# Reading an antibody interface with a general stress protein

The target is a general stress protein from Bacteroidota: MNWLPIESLADLNKAVEDSNMEETKAVLIFKHSTRCAISSTAKFRLESFWENDENFPTYYLDLIKFRELSNKIANDFNVRHESPQALVIKGGKCIYHSSHLSISVKNIFALVKN

The starting antibody Fv, with heavy (H:) and light (L:) chains each numbered sequentially: VH: EVQLVESGGGLVQPKGSLKLSCAASGFTFKYYLMNWVRQAPGKGLEWVARIGTKSNKYVTYYADSVKDRFTISRDDSQSMLYLQMNNLKTEDTAMYYCVRQNSRYWGQGTSVTVSS VL: DIQMTQSPASLSASVGETVTITCRASGNINFNLAWFQQKQGKSPQLLVYNAAELQDGVPSRFSGSGSGTQYSLKINSLQPEDFGSYYCQHLDFLLSTFGGGTKLEIK

Every structure and outcome here is computed, and none comes from a measurement.

## Heavy-chain loops and CDR-L1

Trial 1. What does H:Y31Q + H:R50L do to the starting design?

Prediction: Computed binding drops sharply, so the start remains the running best. In CDR-H1, H:Tyr31 forms a backbone-to-backbone hydrogen bond with target Met1 and rests against target Asn2 and Asn52. In CDR-H2, H:Arg50 lies against target Phe44. Both mutations remove flat groups suited to packing, but the mutant cannot be placed reliably on the target, leaving the cause open.

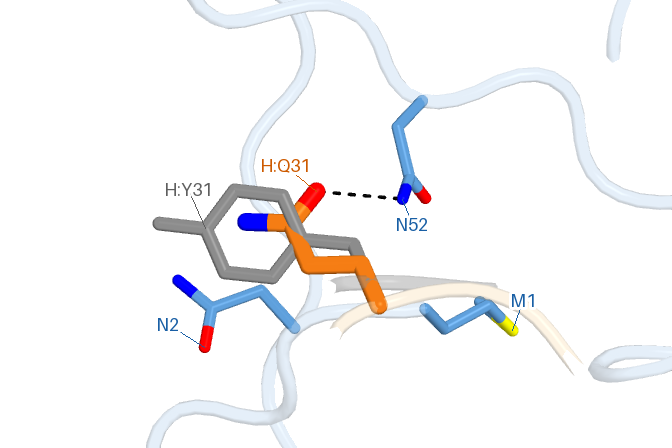
H:Y31Q beside target Met1, Asn2 and Asn52, with the old side chain gray, the new one orange and target residues blue. Each close-up shows one of several predicted models, with close polar atoms joined by dashes; only those that persist from model to model count as bonds in the text.

Trial 2. How does L:F31N, an aromatic-to-amide change in CDR-L1, fare?

Prediction: It outperforms the start in silico and becomes the running best. Either residue only grazes target Arg45, so the local contacts do not explain the gain. Elsewhere, H:Arg104 acquires a salt bridge to target Glu51, which suggests an indirect benefit.

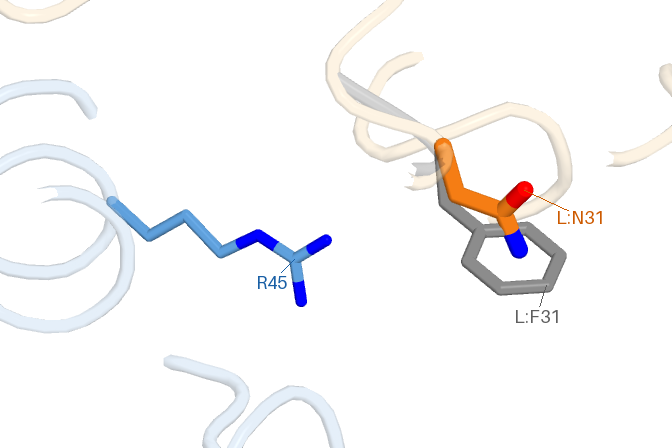
L:F31N next to target Arg45.

Trial 3. What happens when H:Y31F removes the tyrosine hydroxyl?

Prediction: Computed binding holds about level, and tyrosine is retained. Phenylalanine keeps the backbone bond to target Met1 and the packing against Met1, Asn2 and Asn52, so the hydroxyl seems dispensable here. The salt bridge from H:Arg104 to target Glu51 disappears without evident cost, a caution against crediting it alone for trial 2.

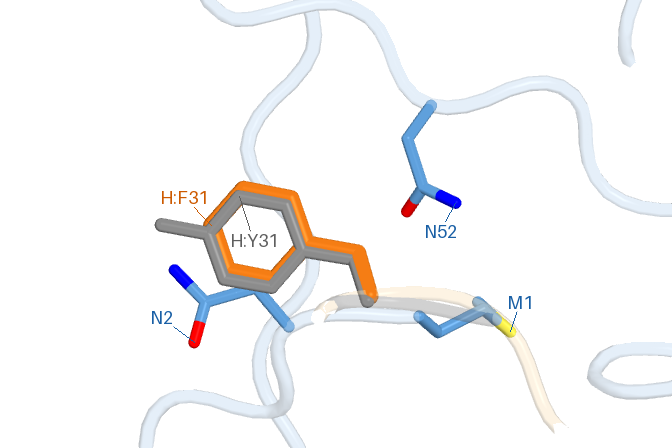
H:Y31F with target Met1, Asn2 and Asn52.

Trial 4. How does H:Q101A + L:N30L + L:N32S + L:F93L compare with the running best?

Prediction: It underperforms in silico and is set aside. In CDR-H3, H:Ala101 still touches target Ser48 but lacks glutamine's hydrogen bonds to the backbone of target Glu47, Ser48 and Trp50. In CDR-L3, L:Leu93 keeps target Phe44 and loses Ser40. L:Leu30 and L:Ser32 preserve the bonds to target Arg45. The visible losses lie in the CDR3 loops, though no mutation is isolated.

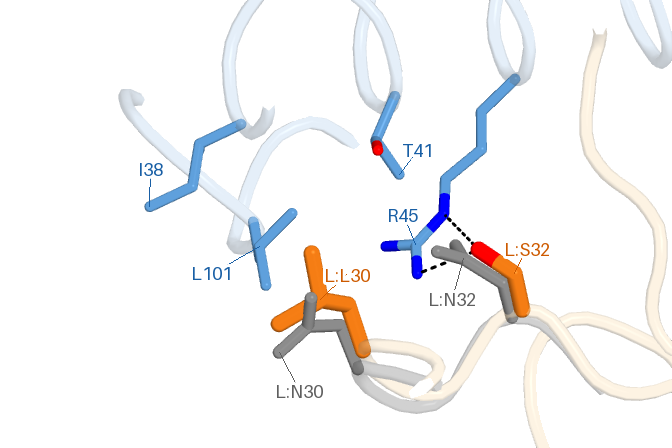
L:N30L + L:N32S among target Ile38, Thr41, Arg45 and Leu101.

Trial 5. What follows from lengthening a CDR-H2 side chain with H:S55Q?

Prediction: Modelled affinity falls steeply, and serine stays. H:Ser55 sits against target Trp3, and glutamine keeps that contact while adding a hydrogen bond to its backbone. However, target Glu47 loses both its packing with H:Leu33 and its bond to H:Asn56. The longer side chain may gain its bond at the price of displacing its neighbours.

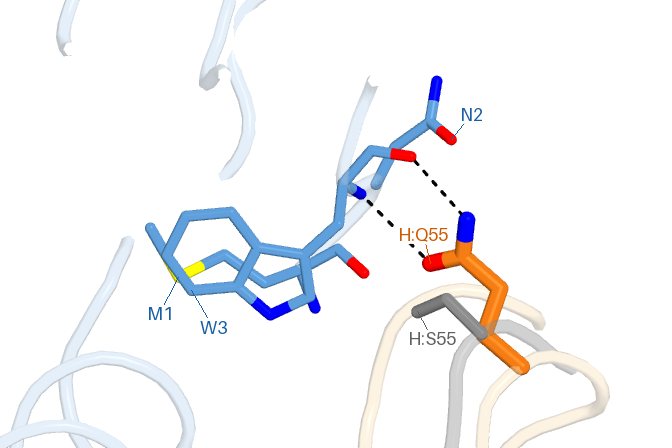
H:S55Q near target Met1, Asn2 and Trp3.

## The target's N-terminus and helical phenylalanines

Trial 6. What is the effect of H:Y31R + L:L91I?

Prediction: The pair is predicted to diminish binding greatly and is not kept. A flexible, charged side chain replaces the ring lying against target Met1, Asn2 and Asn52. Meanwhile L:Leu91, which contacts target Phe49, gives way to a residue branched nearer the backbone. No dependable model of this complex emerges, so the new contacts are unknown.

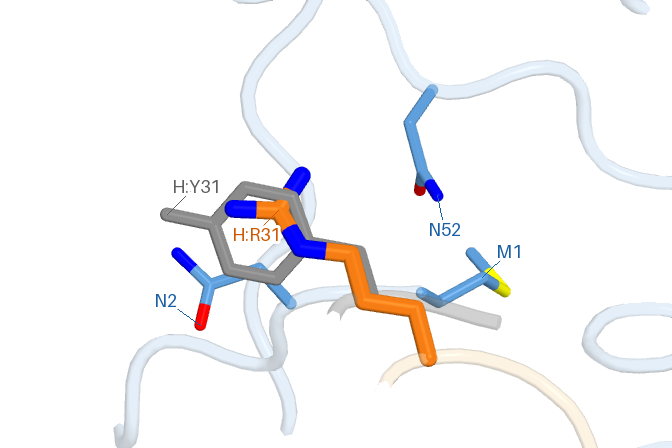
H:Y31R alongside target Met1, Asn2 and Asn52.

Trial 7. Where does H:Q101T + L:Y49V leave the design?

Prediction: Computed affinity is essentially unchanged, and the running best stands. H:Thr101 gives up glutamine's bonds to the target backbone and nestles against target Phe44 and Ser48. In the framework, L:Val49 still meets target Phe49. Elsewhere, L:Leu91 leaves that ring, and light-chain bonds to target Ser104 and Lys106 vanish. The added packing may offset these losses.

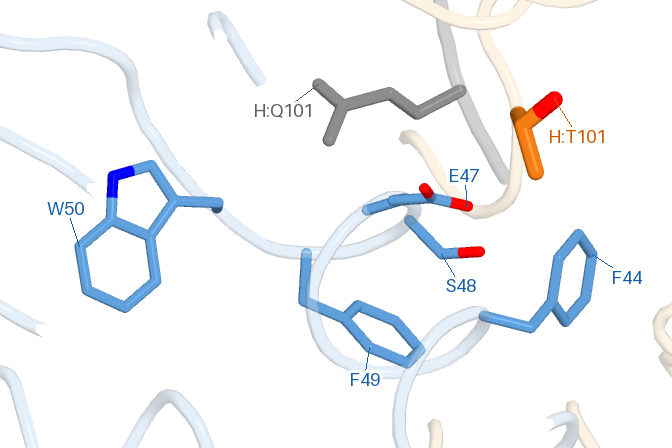
H:Q101T amid target Phe44, Glu47, Ser48, Phe49 and Trp50.

Trial 8. How does H:S55N, with a shorter amide than glutamine, behave?

Prediction: It underperforms by a wide margin in silico, so serine again remains. The modelled placement is too uncertain to show what becomes of the contact with target Trp3. Since each amide is costly on its own, this position probably has little room beyond serine.

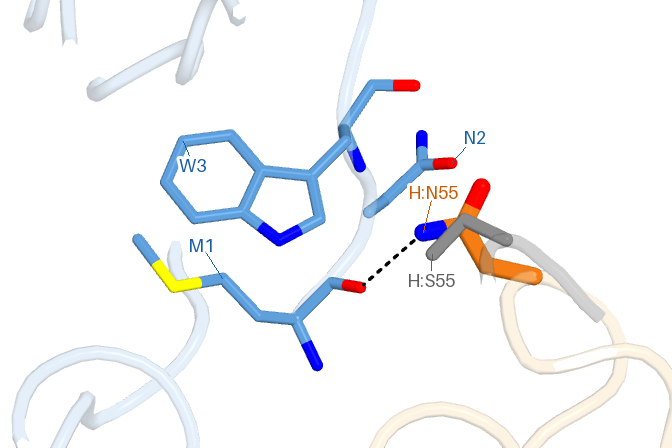
H:S55N by target Met1, Asn2 and Trp3.

## Loops around the target helix

Trial 9. What comes of H:L33M + H:G52L + H:N102G + L:N30L?

Prediction: Computed binding goes up, and all four mutations enter the running best. H:Met33 lies against target Phe44 and Glu47, as leucine did. L:Leu30 keeps its backbone bond to target Arg45 and offers target Leu101 a more hydrophobic partner. H:Gly102 gives up a bond to target Ser48, while H:Leu52, like the glycine before it, has no lasting target contact.

Nearby, H:Tyr31 gains a bond to target Asn2, and H:Asn56 to target Lys43. H:Gln101 gains packing with target Phe44 but loses its bond to Trp50, and L:Leu91 eases off target Phe49. The loops may have settled into a better fit, though the credit cannot be divided.

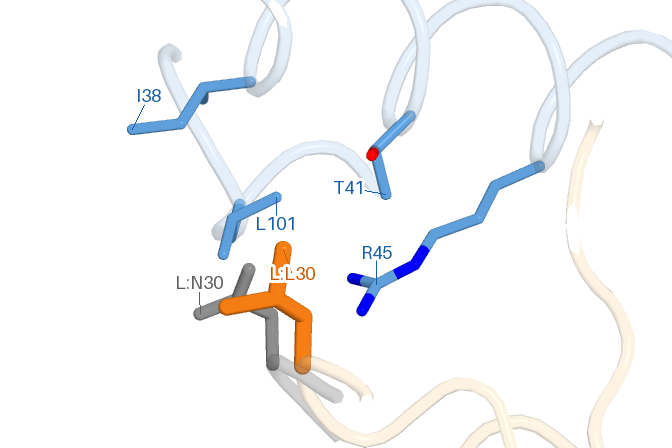
L:N30L with target Ile38, Thr41, Arg45 and Leu101.

Trial 10. How does the design respond to H:Y31K + H:Q101N + H:G102N + L:N31Q?

Prediction: Modelled affinity falls a long way, and the set is dropped. H:Lys31 keeps the backbone bond to target Met1 but loses the packing there and the bond to Asn2. H:Asn101 bonds to the backbone of target Trp50 instead of to Ser48, while H:Asn102 and L:Gln31 make only glancing contacts. H:Arg104 loses its hold on target Phe49 and Glu51, and new bonds to target Asn52 and Trp3 apparently do not compensate.

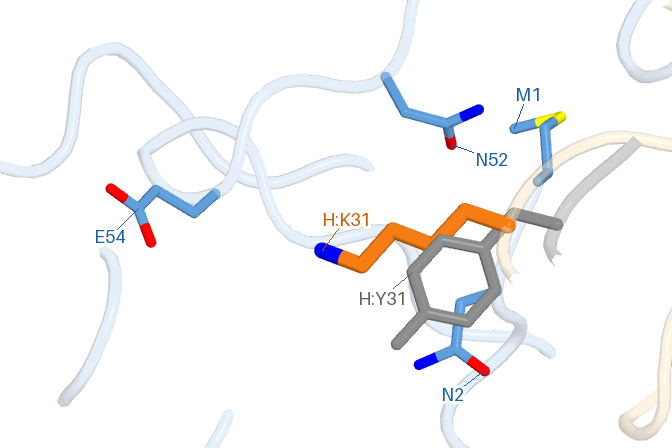
H:Y31K near target Met1, Asn2, Asn52 and Glu54.

Trial 11. What does H:S55R + L:F93L change?

Prediction: Computed binding goes down, and neither mutation is adopted. Where serine only brushes target Met1 and Trp3, H:Arg55 brings positive charge close to target Lys43, a likely repulsion. L:Leu93 again misses target Ser40. Elsewhere, H:Tyr32 shifts from target Asn52 to the backbone of Trp50. Either mutation could contribute.

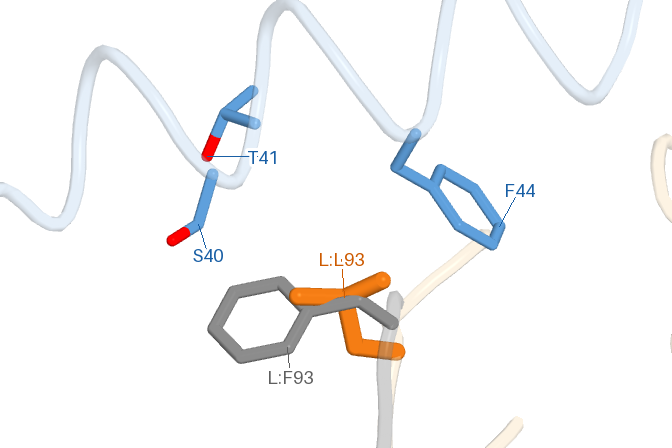
L:F93L beside target Ser40, Thr41 and Phe44.

Trial 12. How does H:R50K + H:Y105I + L:L91I + L:D92E perform?

Prediction: Expected affinity falls, leaving the running best in place. H:Lys50 loses arginine's contact with target Phe44, perhaps because it lacks the flat guanidinium group. L:Ile91 moves onto that ring, L:Glu92 skims it as aspartate did, and H:Ile105 loses a faint contact with target Glu51. CDR-H1 also loses bonds to target Met1 and Asn52, so conserving charge does not guarantee the same interface.

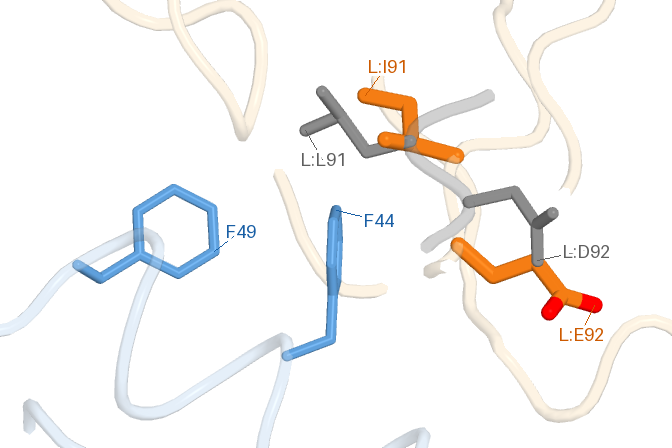
L:L91I + L:D92E with target Phe44 and Phe49.

## CDR-L2 and the heavy-chain contacts

Trial 13. What results from shortening two side chains with H:Q101A + L:E53D?

Prediction: The pair is predicted to boost binding and joins the running best. H:Ala101 stays against target Ser48, giving up a hydrogen bond there and packing with Phe44. In CDR-L2, L:Asp53 settles against the oppositely charged target Lys106, which glutamate hardly reaches. That contact may help, but neither mutation is tested alone. Alanine also appears in trial 4, showing that a set's outcome need not apply to each member.

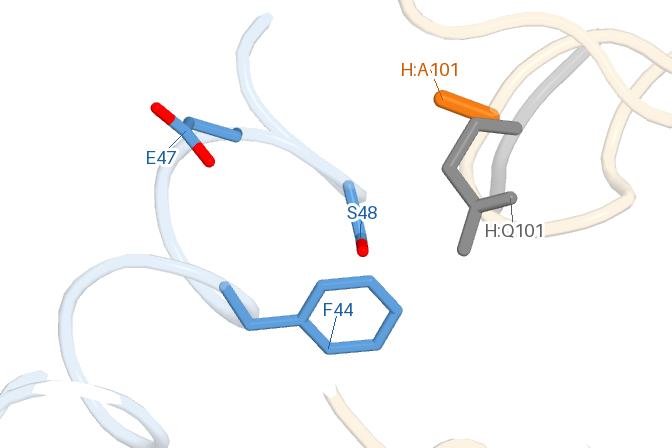
H:Q101A next to target Phe44, Glu47 and Ser48.

Trial 14. What is the outcome of H:R50M + L:Y49A + L:D53N + L:L91F?

Prediction: The variant heavily underperforms in silico and is discarded. H:Met50 and L:Ala49 still touch target Phe44 and Phe49, respectively, and L:Phe91 engages both rings. Yet neutral L:Asn53 lets go of target Lys106, H:Arg104 loses target Phe49, and H:Tyr32 no longer rests on target Asn52. The added ring may crowd out more useful contacts, though the other mutations could be responsible.

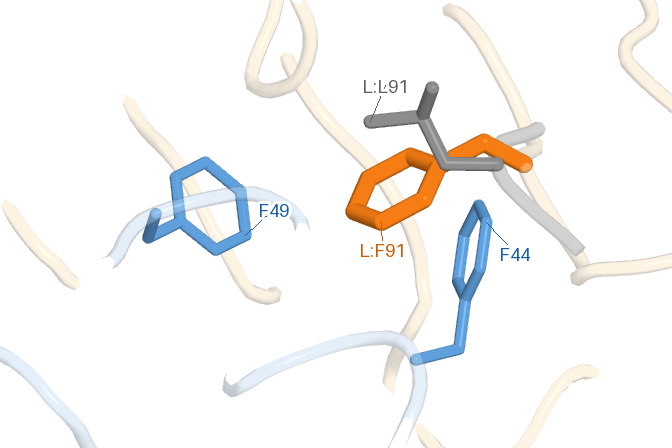
L:L91F alongside target Phe44 and Phe49.

Trial 15. How does H:Y32Q + H:N56Y + H:R100K + H:A101T fare?

Prediction: Computed affinity drops substantially, and the running best is unchanged. H:Gln32 loses tyrosine's packing and hydrogen bond with target Asn52. H:Lys100, although positive, does not keep the salt bridge to target Glu51. H:Tyr56 preserves the bonds to target Lys43 and Glu47, and H:Thr101 adds contact with target Phe44 as H:Arg50 loses it. The heavy-chain losses plausibly outweigh new light-chain contacts with target Arg45, Ser104 and Lys106.

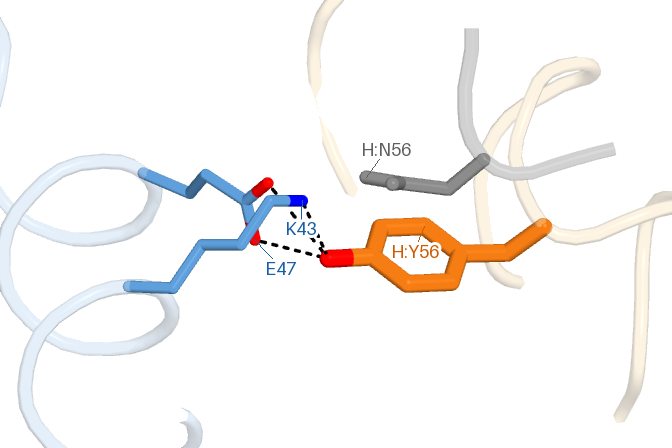
H:N56Y facing target Lys43 and Glu47.

## The whole interface

The overall best is the design from trial 13, which far outperforms the start in silico and has a confidently modelled interface. It carries H:L33M + H:G52L + H:Q101A + H:N102G + L:N30L + L:F31N + L:E53D.

Its sequence is: VH: EVQLVESGGGLVQPKGSLKLSCAASGFTFKYYMMNWVRQAPGKGLEWVARILTKSNKYVTYYADSVKDRFTISRDDSQSMLYLQMNNLKTEDTAMYYCVRAGSRYWGQGTSVTVSS VL: DIQMTQSPASLSASVGETVTITCRASGNILNNLAWFQQKQGKSPQLLVYNAADLQDGVPSRFSGSGSGTQYSLKINSLQPEDFGSYYCQHLDFLLSTFGGGTKLEIK

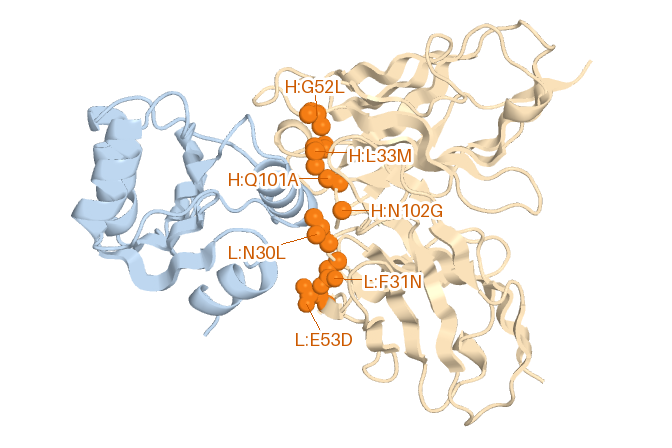
The final complex, with the target pale blue, the binder pale orange and side chains that differ from the start as orange spheres.

The predictions favor a binder that covers the target's helical phenylalanines and pairs with the charges around them. Target Phe44 takes broad or hydrophobic side chains at H:Met33, H:Arg50 and L:Phe93, while target Phe49 takes L:Tyr49 and H:Arg104. H:Arg100 and H:Arg104 bridge to target Glu51, and the H:Asn56 amide bonds to target Lys43 and Glu47. Acidic L:Asp53 meets target Lys106, while polar L:Asn32 and the L:Leu30 backbone hold target Arg45.

They also favor aromatic rings at H:Tyr31 and H:Tyr32, which together cover the target's N-terminus and Asn52, and small residues at H:Ser55, H:Ala101 and H:Gly102. Most of these preferences are inferred from combined mutations, with the firmest evidence for H:Ser55 and for L:Asn31 over phenylalanine. The predictions argue against enlarging H:Ser55, placing positive charge beside target Lys43, removing the CDR-H1 rings, or assuming that lysine can stand in for an interface arginine.